A nanobody against a lamprey cystatin-B-like protein

A histidine on a short helical turn, just after a proline, marked one edge of the binding site on this cystatin-B-like protein from lampreys (Petromyzontidae). From there the site ran across strands and loops to a helix near the start of the chain. The binder was a 117-residue nanobody. All structures and effects on binding described here came from computation, with nothing measured in an experiment.

Target sequence: MLCGGTHKVQTATADIQKIAEEMKSHAEEKTGKKFTVFEAKTFTTQVVAGTNYFIKVHVGNEEYIHLRVYEPLPHTNQKRSLHSVEHPKQLGDELKYFG

Starting nanobody: QVQLAESGGGLVQPGGSLRLSCSASGGFDGFRFIGWYRQAPGKQRELVASIRKYGDGATNYADSVKGRFTISRDNVEKRVYLEMNNLKPEDTAVYYCNAADIDGNYWGQGTQVTVSS

The predicted pose of the binder on its target:
């Protein structure tokens, strides 16, 4: 199946924080903001041909953003990419699929 | 560096079964993605089964093998398996174990599966 629903929301792990950090400059570009705080809090995934990660990131001042990051299948040897960002978000905003 | 090794390939008659095994030198705990790929002569390497770390241990299968192949993981034995049942001639291929962590993408050398009467 190339596309499915998102899985249960989970607390961010060290590798999810690393994925978020890889996307930080791209998120700054897309939002026009510079982030001095960039701490992944929760995430969910969606199985597509590769994997979509939806990550809630704390960016300071009780403000959050949601990242959509695409990770291609390993055999393609392609890098993860930032598809889109939702901003501003609040802690209580549900982490779910967005386009 | 991570080293993956496949075993369990061989010659089998149509309708038969094989179980492929993959070992990883440090175990599989750090991998976000674990998969079995196959490559038949003259064809591109294709994903046949996978396990993801996130998403309740989600497993996925190519349509051509769904219901016949099962991927599984044994953390005590530090092995990942591909149970292949009701094998068909079109399943003939070199099968590769694949694992990816955040920074690396690792492959075994492959094991040949031949289904022929």
């Amino acid at each position: 199946m190339l596309c499915g629903g998102t899985h249960k929301v989970q607390t961010a792990t060290a590798d999810i924080q690393k994925i978020a950090e890889e996307m930080k400059s791209h998120a700054e570009e897309k939002t026009g903001k510079k982030f001095t705080v960039f701490e992944a809090k929760t995430f969910t995934t969606q199985v597509v041909a590769g994997t979509n990660y939806f990550i809630k990131v704390h960016v300071g001042n009780e403000e959050y953003i949601h990242l959509r990051v695409y990770e291609p299948l390993p055999h393609t040897n392609q890098k993860r990419s930032l598809h889109s960002v939702e901003h501003p978000k609040q802690l209580g905003d549900e982490l779910k699929y967005f386009g | 560096q991570v080293q993956l090794a496949e075993s369990g390939g061989g010659l089998v008659q149509p309708g038969g079964s094989l179980r492929l095994s993959c070992s990883a030198s440090g175990g599989f705990d750090g991998f976000r993605f674990i998969g079995w790929y196959r490559q038949a002569p003259g064809k591109q390497r294709e994903l046949v089964a996978s396990i993801r770390k996130y998403g309740d241990g989600a497993t996925n299968y190519a349509d051509s093998v769904k219901g016949r192949f099962t991927i599984s993981r044994d953390n005590v034995e530090k092995r990942v398996y591909l149970e292949m049942n009701n094998l068909k001639p079109e399943d003939t291929a070199v099968y590769y174990c694949n694992a990816a962590d955040i920074d690396g993408n690792y492959w075994g050398q492959g094991t040949q599966v031949t289904v022929s009467s």

Residues are numbered sequentially along each chain, not by an antibody scheme. That histidine, the target's His75, lay against the nanobody's framework residues Tyr37 and Trp107, while the binding loops CDR1, CDR2 and CDR3 covered most of the remaining site. Each mutant was built on the current lead, the best design up to that point, and compared with it.

Mutant 1. The first swap was Tyr54 to Gln, in the nanobody's CDR2. The tyrosine had hydrogen-bonded to the target's Thr13 and packed against Ile16 and Phe43. Predicted affinity was lower, and the starting design remained the lead. No reliable binding pose emerged, so the glutamine's contacts were unknown. A flexible polar side chain was probably a poor substitute for a ring on this hydrophobic patch.

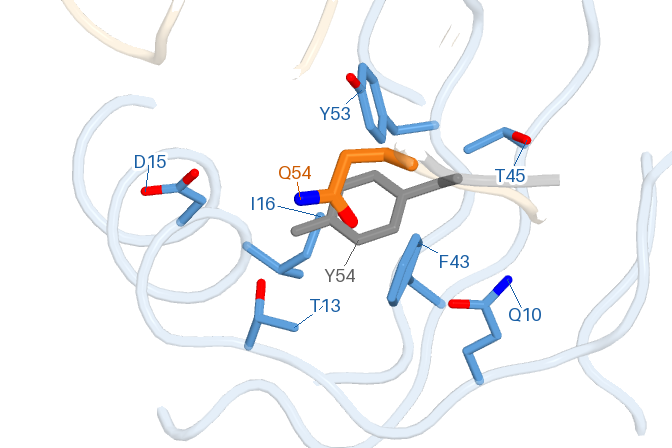
Tyr54 to Gln near the target's Thr13, Ile16 and Phe43, with the old side chain gray, the new one orange and target residues blue. Dashes in these pictures mark polar contacts in a single prediction; only those that persist from model to model count as bonds in the text.

Mutant 2. Next door in CDR2, Gly55, which only brushed the target's His7, Gln10 and Thr45, was changed to Ala. The mutant outperformed the start in silico and became the current lead. The alanine packed on His7 and hydrogen-bonded to it through its backbone. Nearby, the backbone of Tyr54 gained bonds to the target's Gln10 and Thr45, and Arg52 bonded to the backbone of the target's Ala49, although Arg32 lost its bond to the target's Tyr53. Alanine is less flexible than glycine and may have settled the loop.

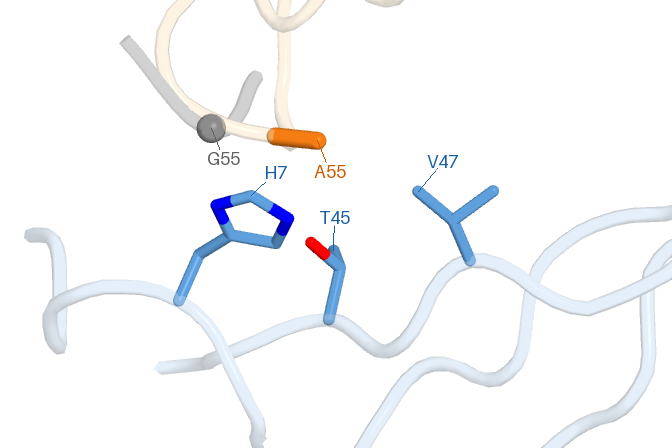
Gly55 to Ala beside the target's His7, Thr45 and Val47.

Mutant 3. Arg52 to His replaced a CDR2 residue that packed on the target's Val47 and hydrogen-bonded to Thr51 and the backbone of Ala49 and Gly50. This design scored below the lead in the calculations and was dropped. The histidine merely grazed Thr51, while the binder's Tyr54 lost its packing on Tyr53 and Ala55 its bond to His7. Histidine was probably too short to reach the loop backbone.

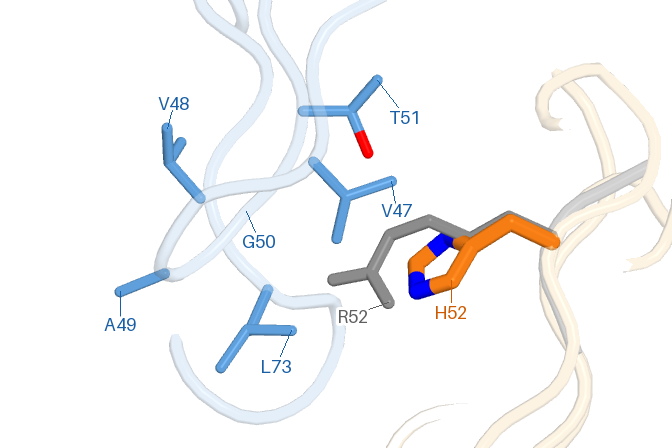
Arg52 to His near the target's Val47, Ala49, Gly50 and Thr51.

Mutant 4. In CDR3, Ile102 was shortened to Val. The isoleucine had rested on Asp15, Lys18 and Ile19 of the target's helix, with its backbone hydrogen-bonded to Arg80. Predicted affinity fell, so the lead kept Ile. Valine retained these contacts except for Ile19. Elsewhere, the binder's Arg32 regained its bond to Tyr53, but Tyr54 stopped packing on that residue and Ala55 lost its bond to His7. Either the missing methyl group or these distant shifts could have been responsible.

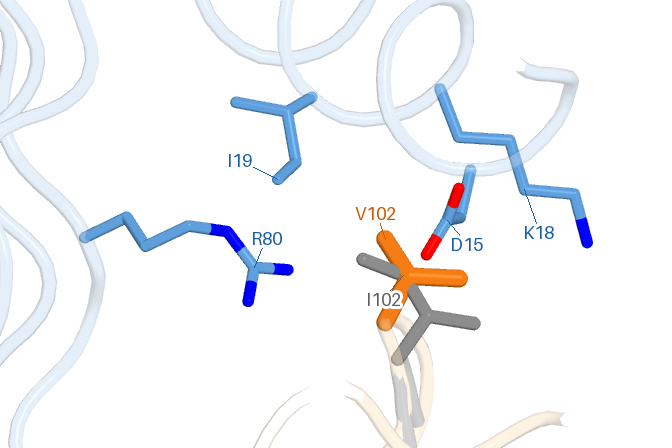
Ile102 to Val among the target's Asp15, Lys18, Ile19 and Arg80.

Mutant 5. Two swaps came together, Arg32 to His in CDR1 and Tyr54 to His in CDR2. The arginine had formed a salt bridge with the target's Glu71 but sat near the like-charged Arg80. The tyrosine's side chain had bonded to Thr13 and Asp15 and packed on both, as well as on Ile16, Phe43 and Tyr53. The pair scored above the lead computationally, and both were carried forward. His32 hydrogen-bonded to Glu71 and packed against it. His54 gave up Thr13, kept the other contacts and added a bond to Tyr53, while Ala55 lost its bond to His7. Relief of the repulsion from Arg80 was a plausible benefit, but this mutant alone could not apportion the credit.

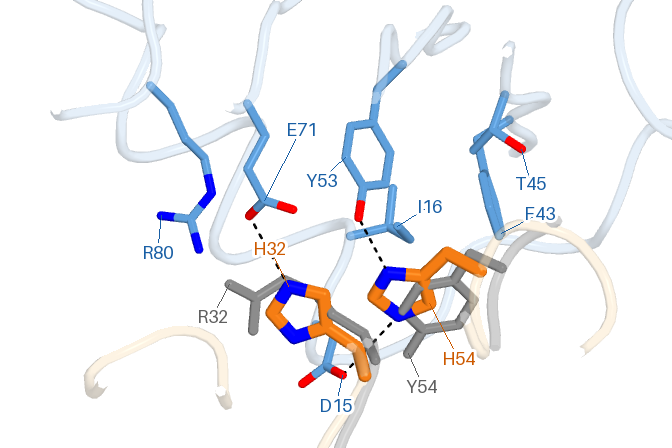
Arg32 to His and Tyr54 to His, with the target's Asp15, Phe43, Tyr53, Glu71 and Arg80.

Mutant 6. Ile102 to Tyr put a large ring where isoleucine met the target's Asp15, Lys18 and Ile19. The mutant underperformed in silico and was set aside. Tyrosine packed on Lys18, Ile19, Glu22 and Arg80 and hydrogen-bonded to Glu22, but it left Asp15. The binder's His54 also lost Asp15, and Asp56 lost its salt bridge to the target's Lys8. Fitting the ring may have shifted the nanobody at the expense of CDR2.

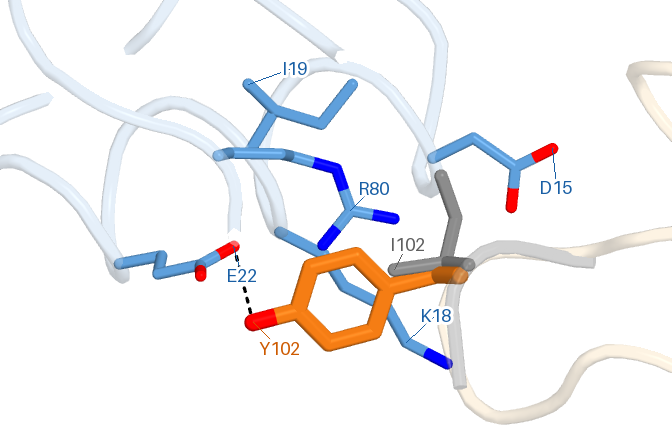
Ile102 to Tyr near the target's Lys18, Ile19, Glu22 and Arg80.

Mutant 7. Ile102 to Val was tried again, now on the lead carrying both histidines, where the isoleucine still touched the target's Asp15, Lys18 and Ile19. Predicted affinity was essentially unchanged, and Ile stayed. Valine again missed Ile19, and the binder lost the His54 bond to Asp15 and the Asp56 bridge to Lys8. The cost of valine apparently depended on the surrounding design, in a way the contacts did not explain.

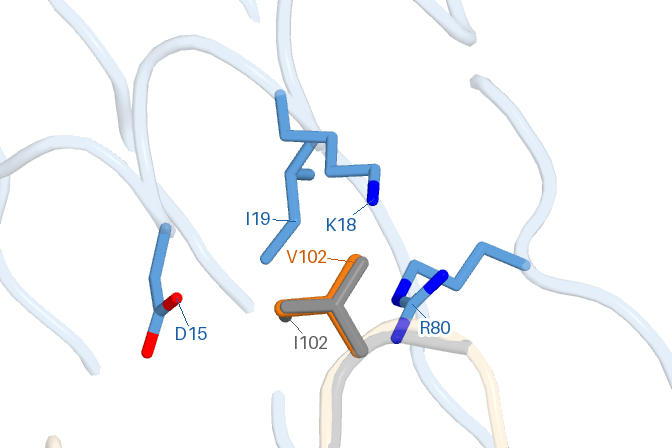
Ile102 to Val, shown with the target's Asp15, Lys18, Ile19 and Arg80.

Mutant 8. Ala58, a CDR2 residue in glancing contact with the target's His7, became Phe. The computed result was level with the lead, and the swap was not kept. The ring packed on His7 and Val47, while the binder's Asp103 lost its salt bridge to Lys18. The gain and the loss may have cancelled.

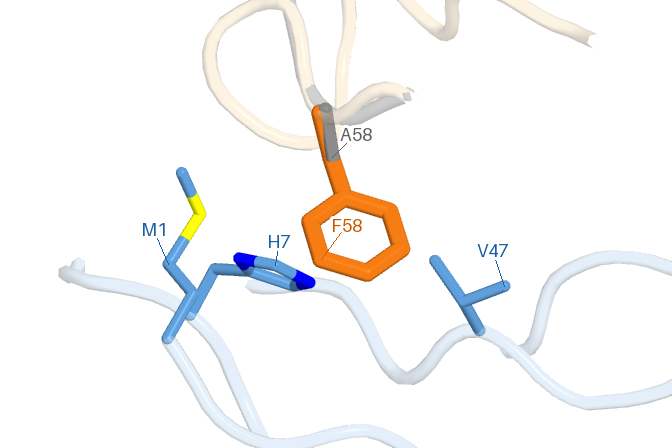
Ala58 to Phe near the target's Met1, His7 and Val47.

Mutant 9. Asn105 to Ile altered a CDR3 residue that packed on the target's Pro74 and hydrogen-bonded to its backbone and to Asn77. The mutant matched the lead in silico without displacing it. Isoleucine kept only the packing on Pro74. Those hydrogen bonds may have been worth little, as is common where water competes for them.

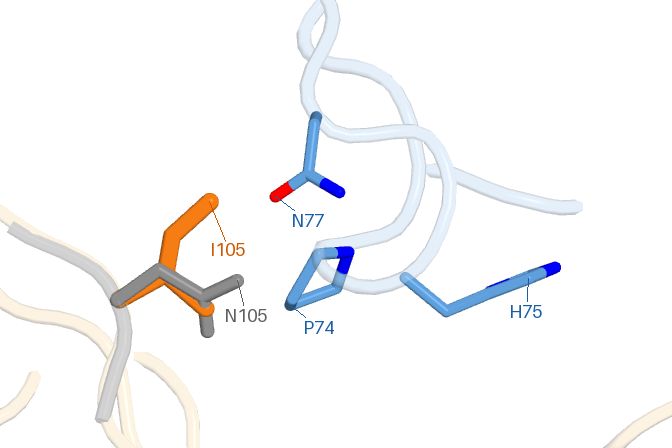
Asn105 to Ile beside the target's Pro74, His75 and Asn77.

Mutant 10. Arg52 to Ile and Asp56 to Gln were combined in CDR2. The arginine had packed on the target's Val47 and bonded to Ala49 and Thr51, and the aspartate had paired with Lys8. Predicted affinity was lower, and neither swap survived. Ile52 kept only the Val47 packing, and Gln56 just skimmed His7, Lys8 and Gln10. Both swaps removed polar contacts, so either could have caused the decline.

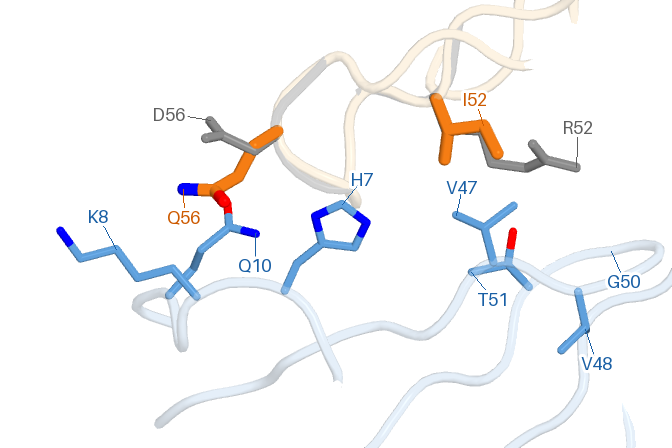
Arg52 to Ile and Asp56 to Gln, with the target's His7, Lys8, Val47 and Thr51.

Mutant 11. In CDR1, His32, which bonded to and packed on the target's Glu71, was swapped for Glu. The design scored far below the lead in silico and was discarded. Its pose was too uncertain to read contacts from, but placing one negative charge against another was the likely problem.

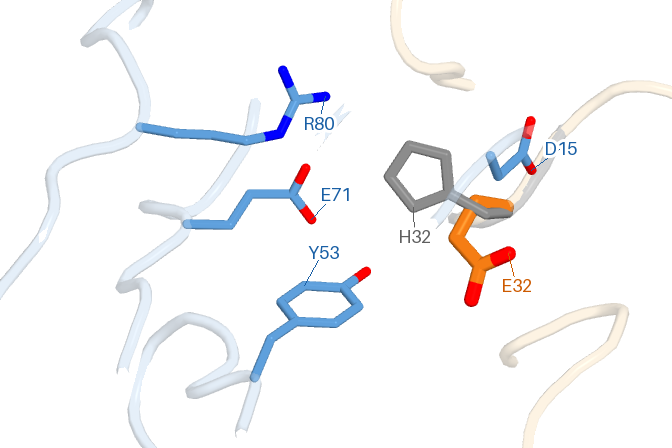
His32 to Glu, laid onto the earlier design's pose, near the target's Tyr53, Glu71 and Arg80.

Mutant 12. His32 to Asn placed a neutral amide at the same contact with the target's Glu71. Predicted affinity was much lower, so His remained. Asparagine kept a hydrogen bond to Glu71 but not the packing, and the binder's Lys53 gained a salt bridge to the target's Asp15. A hydrogen bond alone seemed insufficient. Asparagine may have filled the space less well than histidine or arginine, though the contacts hardly explained so large a drop.

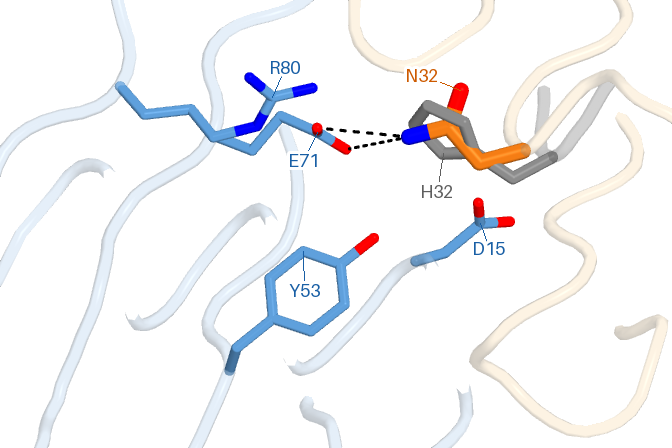
His32 to Asn among the target's Asp15, Tyr53, Glu71 and Arg80.

Mutant 13. Asp101 to Ser changed a CDR3 residue with no lasting contact with the target. It outperformed the lead in silico and took its place. Serine made no steady contact either, though the binder's Ala55 recovered its backbone bond to His7. The contacts offered no direct explanation, and an effect on loop shape or overall charge was only a possibility.

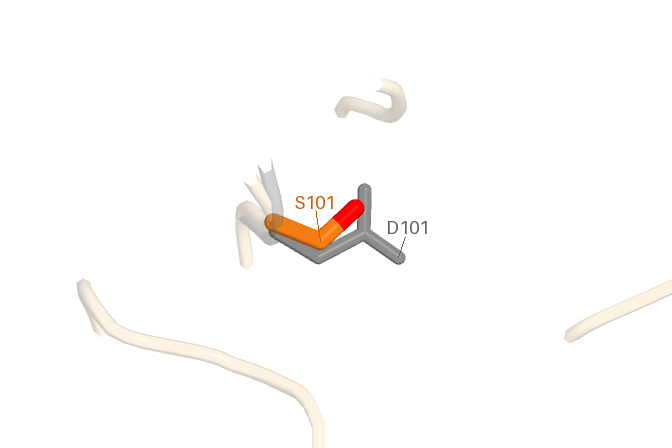
Asp101 to Ser, with no target residue close enough to be drawn.

Mutant 14. Arg52 to His was paired with His54 to Tyr. The arginine had engaged the target's Val47, Ala49 and Thr51, while the histidine's ring had contacted Asp15, Ile16, Phe43 and Tyr53. The combination scored below the current lead computationally and was abandoned. His52 only packed on Val47. Tyr54 gained a bond to Thr13 but lost the bond to Tyr53 and the packing on Ile16. Given mutant 3, the loss of arginine's hydrogen bonds was the stronger suspect.

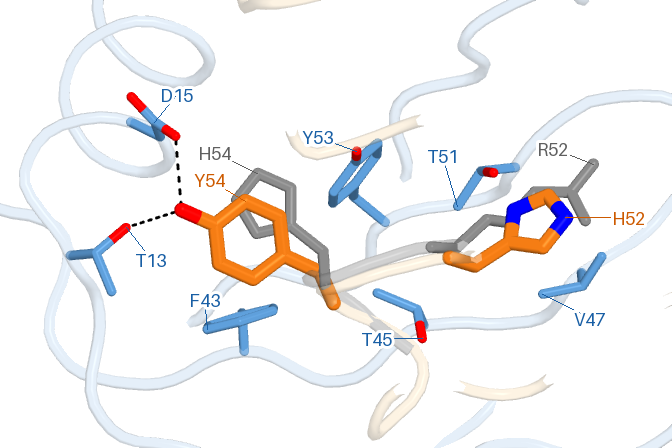
Arg52 to His and His54 to Tyr, with the target's Thr13, Phe43, Val47, Thr51 and Tyr53.

Mutant 15. His54 to Tyr was then made alone, at the same patch of the target's Asp15, Ile16, Phe43 and Tyr53. Predicted affinity held steady, and the lead kept His. Tyrosine made the same exchange of contacts as in mutant 14, and the binder's Arg52 added a bond to the Gly50 backbone. Either ring seemed to serve, which pointed to position 52 for the loss in mutant 14 and, less directly, to His32 for the gain in mutant 5.

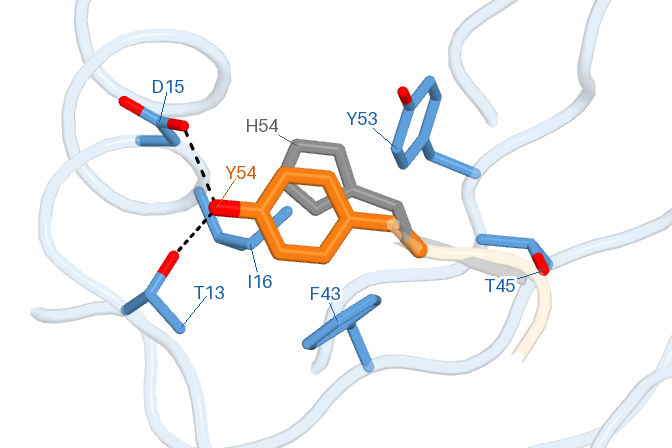
His54 to Tyr near the target's Thr13, Asp15, Ile16, Phe43 and Tyr53.

Mutant 16. Ile102, now packed on the target's Asp15, Lys18, Ile19 and Arg80, was replaced by Arg. The mutant underperformed badly in silico and was not retained. Arginine packed only on Lys18, a like charge, and the backbone bond to Arg80 disappeared. Although the binder's Arg52 gained a bond to Gly50, Asp103 lost its bridge to Lys18, His32 its packing on Glu71 and Ala55 its bond to His7. Repulsion and lost hydrophobic packing probably both contributed.

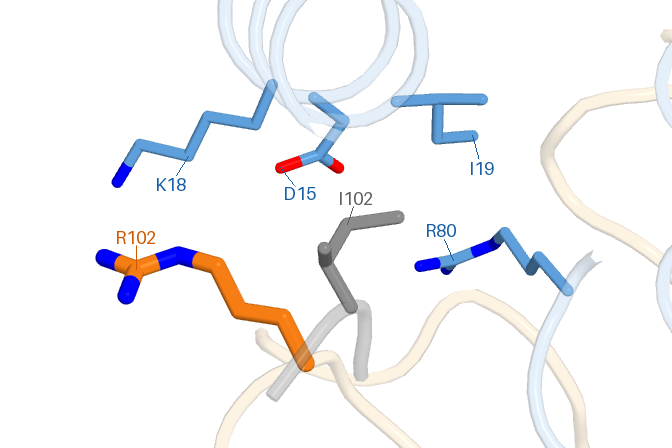
Ile102 to Arg among the target's Asp15, Lys18, Ile19 and Arg80.

Mutant 17. Ile102 to Glu brought the opposite charge into that niche between the target's helix and Arg80. Predicted affinity dropped steeply, leaving the lead unchanged. Glutamate formed a salt bridge with Arg80 but lay near Glu71 and made none of isoleucine's packing contacts. The binder's Arg52 again gained Gly50, but His54 lost Asp15 and His32 stopped packing on Glu71. With both acids and bases around it, this niche seemed to suit neither charge.

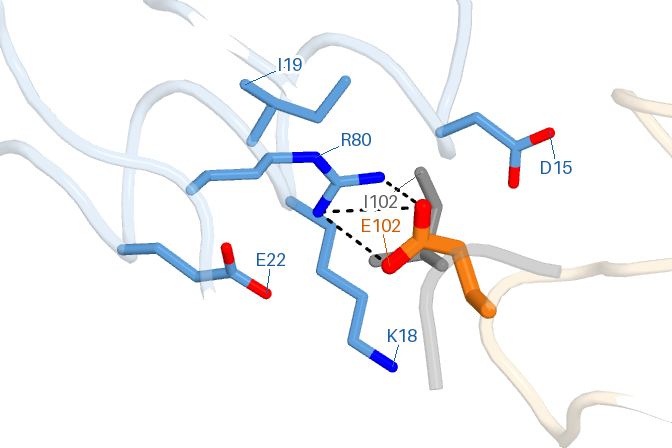
Ile102 to Glu near the target's Asp15, Lys18, Ile19 and Arg80.

The best design overall was mutant 13, which carried Arg32 to His, Tyr54 to His, Gly55 to Ala and Asp101 to Ser. Its predicted affinity was far higher than that of the start, and its interface was modelled with confidence.

Final nanobody: QVQLAESGGGLVQPGGSLRLSCSASGGFDGFHFIGWYRQAPGKQRELVASIRKHADGATNYADSVKGRFTISRDNVEKRVYLEMNNLKPEDTAVYYCNAASIDGNYWGQGTQVTVSS

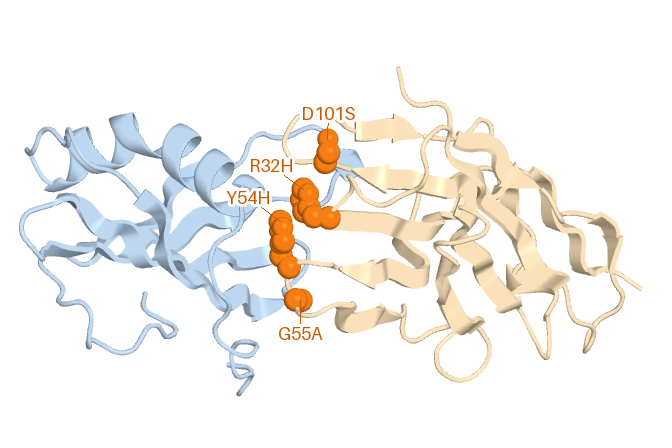
The whole final complex, with the target pale blue, the binder pale orange and the side chains that differ from the start as orange spheres.

The predictions favored a binder anchored through positions 32, 52, 54 and 102. They preferred histidine at 32 against the target's Glu71, and arginine at 52 to reach Thr51 and the neighboring loop backbone. Position 54 did best with a ring, His or Tyr, over the target's Phe43 and Tyr53. Position 102 called for a compact hydrophobic side chain against the helix, with isoleucine the safest. Alanine was favored over glycine at 55 and, for unclear reasons, serine over aspartate at 101, while positions 58 and 105 tolerated the swaps tried. The binder's Phe33, Tyr37, Leu47 and Trp107 covered the target's Leu73 to His75 but were never varied. The predictions argued against Gln at 54, shorter residues at 52 and a bulky ring at 102, and most strongly against Glu or Asn at 32 and either charge at 102.